Biochemist: Which surface does the nanobody cover on this HepT family RNase, the toxin of a type VII toxin-antitoxin system from Pseudomonadota?

The target is MSDDVILAKAQSLERCVRRAREELAASADFAVDLTRQDAAILNVQRACELAVDIAFRLVRLNDLGAPATNRDAIDLLAAARMIDASLALSLKRMIGFRNVAVHQYIDLDITVVESVIRLGLDDLLAFSSVALRLSPNAG

The starting nanobody is QVQLVESGGGLVRTGGSLRLSCAASGSVDNRIYMKWYRQAPGLQREWIATILFWEDTKYASSVEGRFTGSRENEETVYLYLNNLEPEDTAVYYCEVFDVATAETYWGQGTQVTVSS

Structural biologist: A mostly helical face, where hydrophobic F97, V100, V112, V116 and L119 are bordered by charged R71, K92, R93, D109 and R118. Numbering runs sequentially along each chain, without an antibody scheme. All structures and outcomes here are computed by a model, and no binding has been measured.

Biochemist: The first trial is I32Y/Y33I, in CDR1. I32 touches the target's F97 and V112, and Y33 also meets V112.

Structural biologist: The variant is a poorer predicted binder, with no reliable placement on the target. The hydrophobic fit may depend on shape, but either change could be responsible.

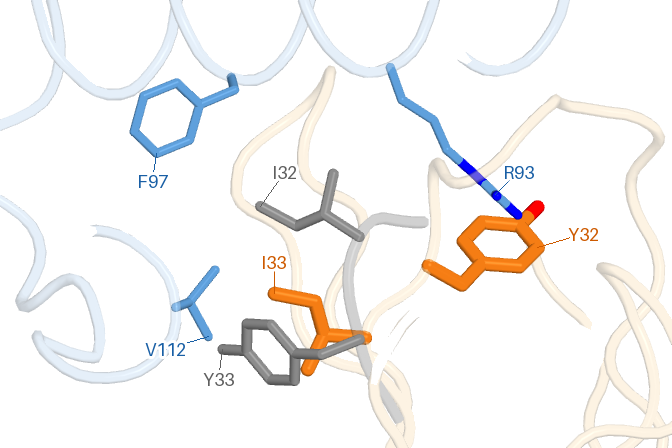
I32Y/Y33I laid onto the earlier pose near target R93, F97 and V112, with old side chains gray, new ones orange and target residues blue. Here and below, any dashes link polar atoms that lie close in one sampled model; the text counts only contacts that most of the models share.

Biochemist: What about F53T, in CDR2? The ring lies against the target's R93.

Structural biologist: It is computed to be unfavorable, and the pose is uncertain. Perhaps this particular design relies on the ring covering the arginine.

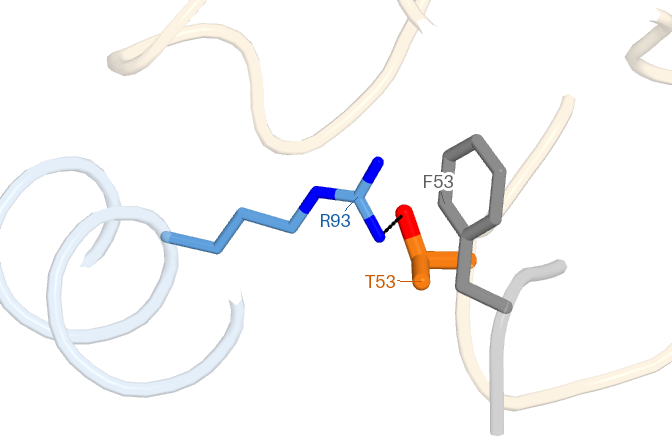
F53T beside target R93.

Biochemist: E55 forms a salt bridge with the target's R118 and touches S115 and L119. What does E55S do?

Structural biologist: It is expected to reduce affinity. The model cannot place the binder with confidence, plausibly because serine leaves R118 without an acidic partner.

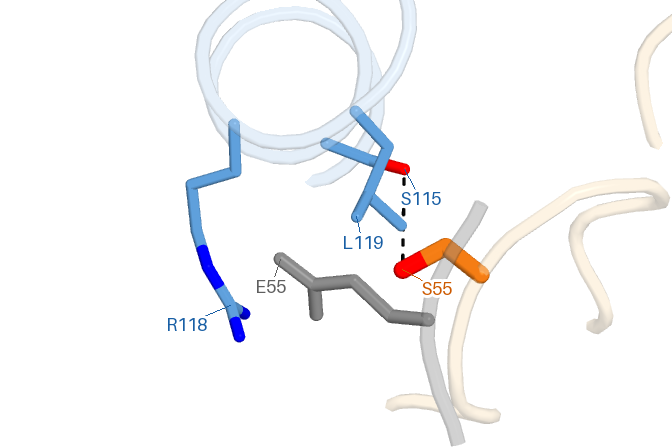
E55S with target S115, R118 and L119.

Biochemist: And L52R, where the leucine rests against the target's V112?

Structural biologist: That variant is less likely to bind, by the model, and has no dependable pose. A charge probably suits this hydrophobic contact poorly.

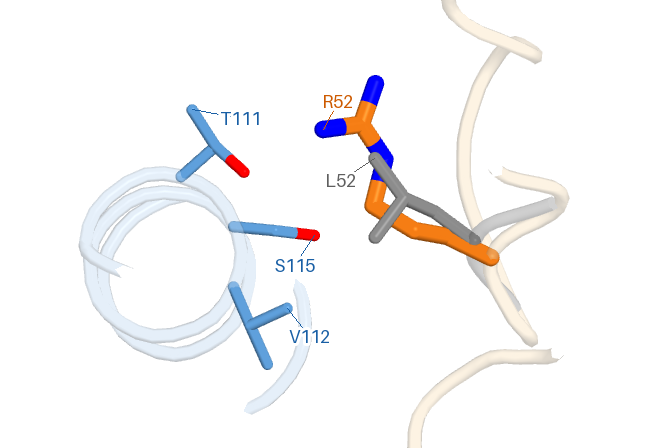
L52R laid onto the earlier pose near target T111, V112 and S115.

Biochemist: K58 sits near the target's R118, positive beside positive. How does K58L fare?

Structural biologist: It gives a poorer predicted binder whose position is unresolved. Removing a repulsion would ordinarily help, so the contacts don't explain this.

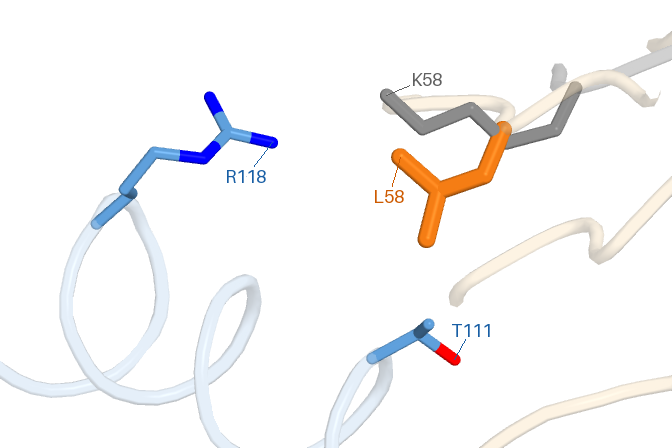
K58L near target T111 and R118.

Biochemist: Next is I32W/E55Y, replacing the isoleucine at the target's F97 and V112 and the glutamate paired with R118.

Structural biologist: The pair is computed to be unfavorable, with no trustworthy docking. Tryptophan may crowd the site, and tyrosine cannot form the salt bridge.

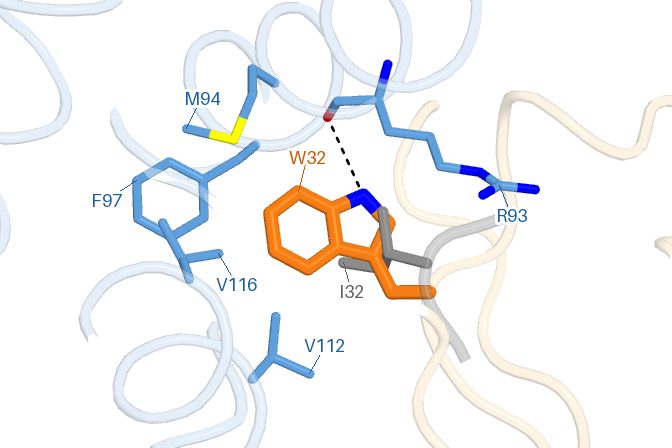
I32W among target R93, M94, F97, V112 and V116.

Biochemist: What of F53T/F97L? The binder's F53 meets the target's R93, and its F97, in CDR3, meets V100.

Structural biologist: Affinity is expected to fall, and the arrangement is in doubt. F53T is already unfavorable alone, so this says little about F97L.

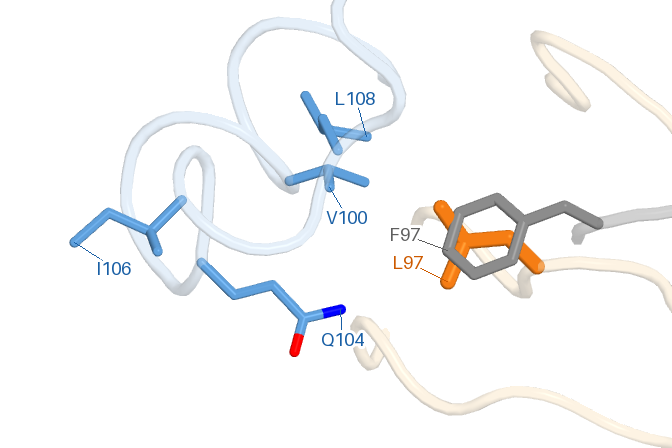
Binder F97L near target V100, Q104, I106 and L108.

Biochemist: Then F53W/W54S. F53 covers the target's R93, while W54 contacts M94, S115, V116, L119 and G120.

Structural biologist: By the model, binding is less likely, and no clear pose emerges. I suspect serine leaves tryptophan's broad site empty, though the larger ring at 53 could also interfere.

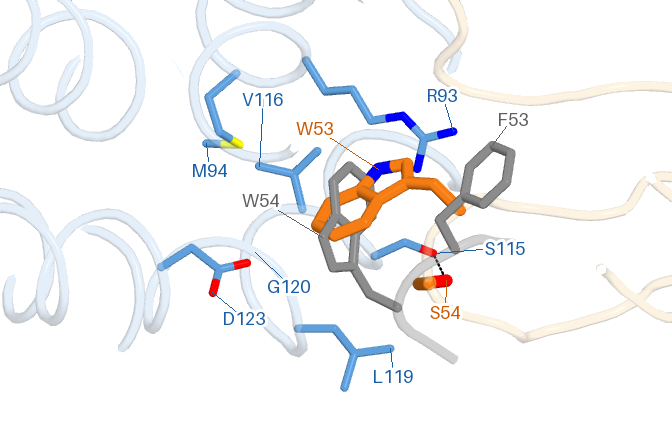
F53W/W54S with target R93, M94, S115, V116, L119, G120 and D123.

Biochemist: In CDR1, D29 forms salt bridges with the target's R71 and K92, and N30 hydrogen-bonds to that R71. What about D29N/N30K?

Structural biologist: It is a poorer predicted binder, without a settled orientation. Removing an acid and adding a base probably works against this positive patch.

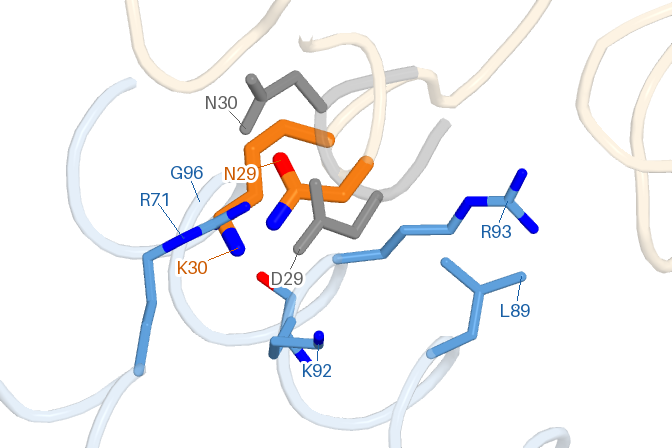
D29N/N30K laid onto the earlier pose near target R71, L89, K92, R93 and G96.

Biochemist: In CDR3, V99 touches the target's G96 and V100. What does V99L do?

Structural biologist: It is a far better predicted binder and becomes the running best. Leucine keeps those contacts and also reaches the target's R93 and F97. Glycine has no side chain, so the longer leucine probably fills room left over G96.

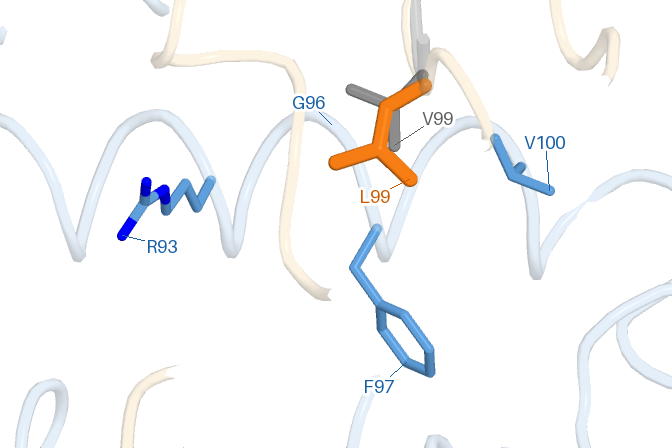
V99L with target R93, G96, F97 and V100.

Biochemist: On that design, W54 hydrogen-bonds to the target's S115 and lies against V116, L119 and G120, while K58 remains near R118. How about W54N/K58P?

Structural biologist: It is computed to be strongly unfavorable, and the pose becomes unreliable. Asparagine lacks the ring's surface, and proline may distort the backbone; their effects can't be separated.

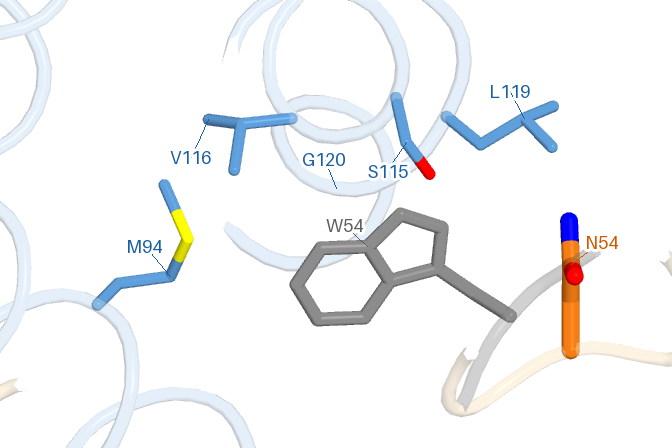
W54N laid onto the earlier pose near target M94, S115, V116, L119 and G120.

Biochemist: And W54V alone, at that same site?

Structural biologist: It is expected to reduce affinity greatly, leaving no convincing placement. Hydrophobicity alone seems insufficient: valine has neither tryptophan's reach nor its side-chain hydrogen-bond donor.

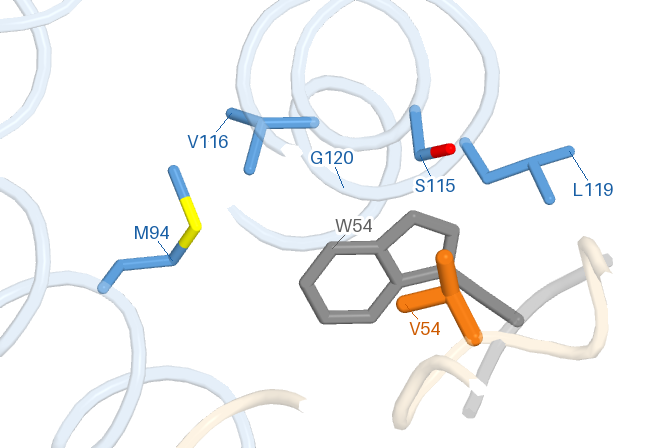
W54V among target M94, S115, V116, L119 and G120.

Biochemist: Now V28Q/A102Y. V28 touches the target's L89 and hydrogen-bonds to R93 through its backbone; A102 only grazes V100.

Structural biologist: The variant is much less likely to bind, by the model, and its position is uncertain. Glutamine may suit L89 poorly, or tyrosine may lack room.

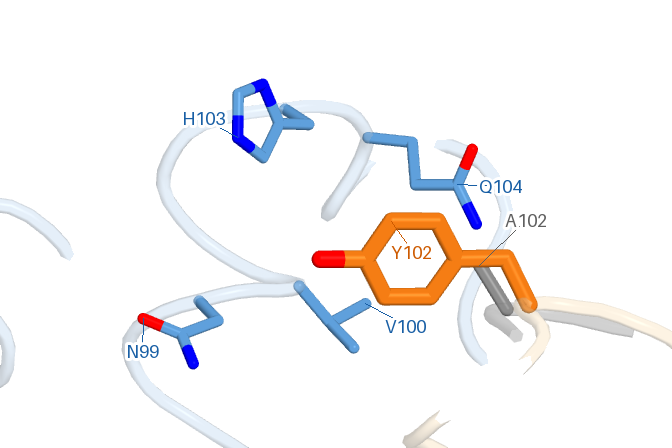
A102Y near target N99, V100, H103 and Q104.

Biochemist: What about V28P/F53T? Both old residues contact the target's R93, and V28 also meets L89.

Structural biologist: This is a better predicted binder and the new running best. P28 and T53 preserve those contacts, but their surroundings shift. The binder's E55 loses the target's R118 and L119, D56 gains a salt bridge to R118 and a hydrogen bond to S115, and W54 hydrogen-bonds to D123. Proline may steady CDR1, but neither change is isolated here. F53T, unfavorable in the starting design, is at least tolerated alongside P28 and L99.

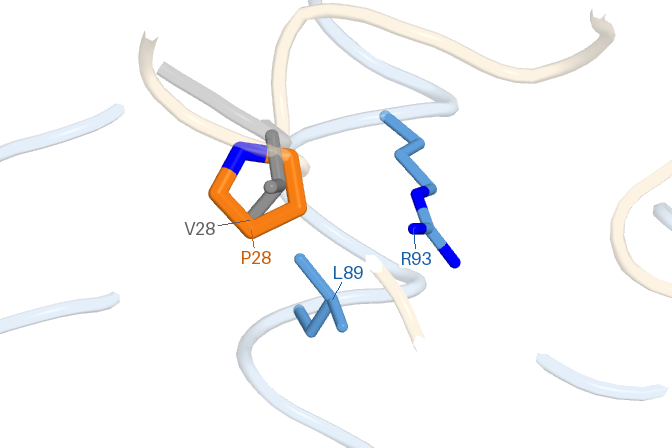
V28P with target L89 and R93.

Biochemist: L52 now touches the target's V112 and S115. What happens with L52F?

Structural biologist: It is expected to enhance affinity and is carried forward. Phenylalanine meets the same residues, perhaps covering them more fully. The binder's W54 also trades its hydrogen bond to D123 for one to S115.

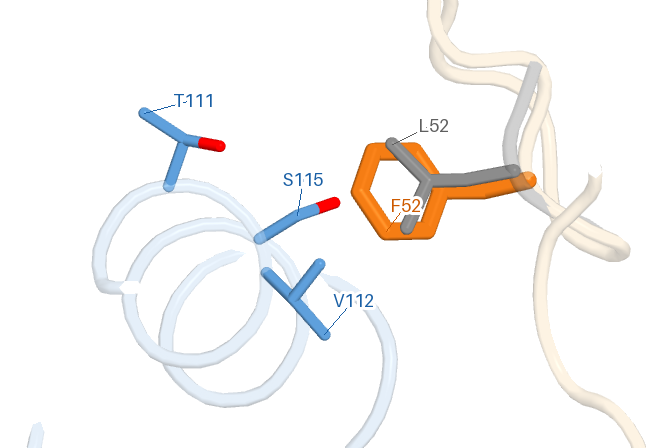
L52F near target T111, V112 and S115.

Biochemist: D56 pairs with the target's R118, hydrogen-bonds to S115 and touches L119. And D56E?

Structural biologist: Predicted binding is essentially unchanged, so the running best stays. Glutamate makes the same contacts, suggesting that either acid can reach.

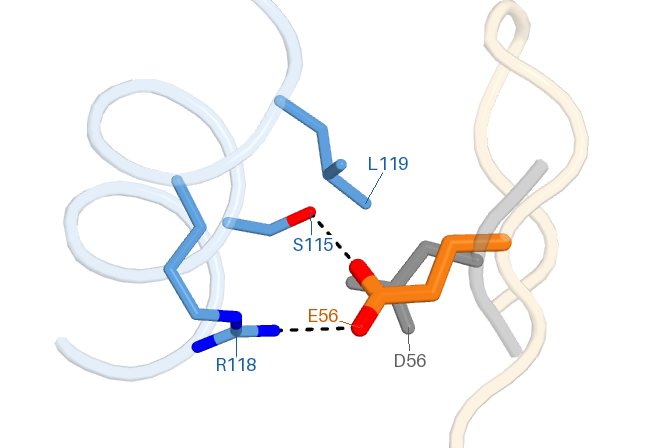
D56E with target S115, R118 and L119.

Biochemist: What about D56E/K58L, changing both that acid and the lysine near the target's R118?

Structural biologist: Together they are computed to be favorable, giving a new running best. E56 keeps the acid's contacts, while L58 just brushes the target's T111 and R118. Since D56E alone is neutral, the gain points to K58L, perhaps through relieved repulsion. It is unfavorable in the starting design, however, so the benefit depends on context, possibly including E56.

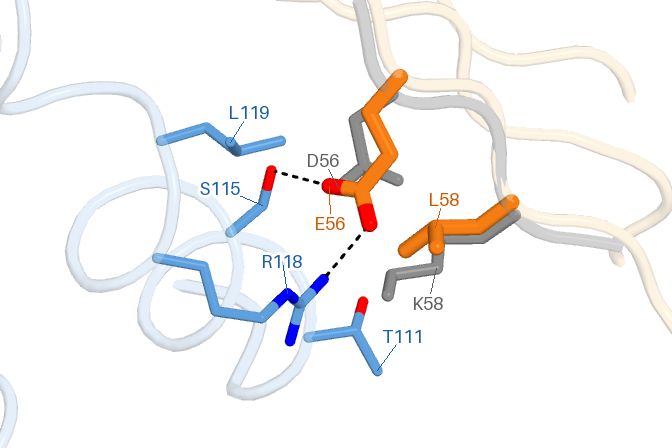
D56E/K58L with target T111, S115, R118 and L119.

Biochemist: And F52L, replacing the ring against the target's V112 and S115?

Structural biologist: The reversal is a poorer predicted binder. Leucine keeps S115 but loses V112, which the binder's I32 now touches. That supports the idea that the ring covers this spot better.

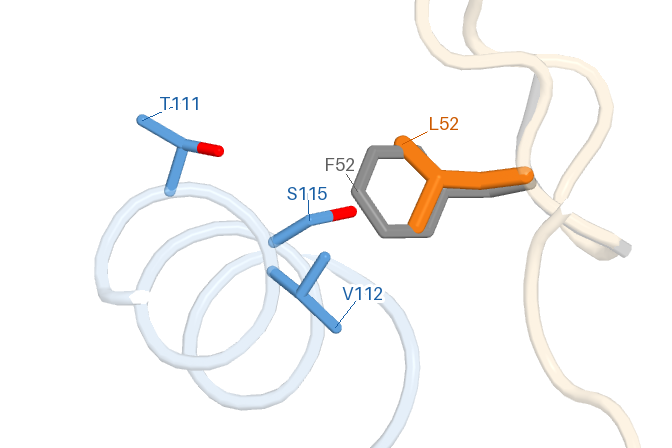
F52L near target T111, V112 and S115.

Biochemist: Which design is best overall?

Structural biologist: The one carrying V28P/L52F/F53T/D56E/K58L/V99L. It is a far better predicted binder than the start, with a confidently modelled interface.

Its sequence is QVQLVESGGGLVRTGGSLRLSCAASGSPDNRIYMKWYRQAPGLQREWIATIFTWEETLYASSVEGRFTGSRENEETVYLYLNNLEPEDTAVYYCEVFDLATAETYWGQGTQVTVSS

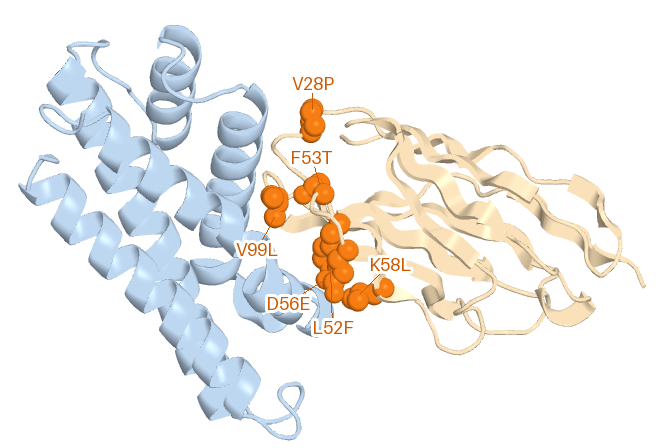
The final complex, with the target pale blue, the binder pale orange and side chains that differ from the start as orange spheres.

Biochemist: So what does this target want from a binder?

Structural biologist: The predictions favor well-fitted hydrophobic side chains: leucine at binder position 99 over the target's G96, F97 and V100, tryptophan at 54 against S115, V116, L119 and G120, and phenylalanine at 52 on V112. The binder's I32, Y33 and F97 add nonpolar contact, though none is tested alone.

Around these, the modelled interface pairs opposite charges: binder D29 with target R71 and K92, E74 with R93, an acid at 56 with R118, and K35 with D109. The backbones of P28 and R31 hydrogen-bond to the target's R93. Proline at 28, threonine at 53 and leucine at 58 are favored only in the combinations seen.

The predictions argue against shrinking W54, putting arginine at 52, or stripping the acids that face the target's basic residues.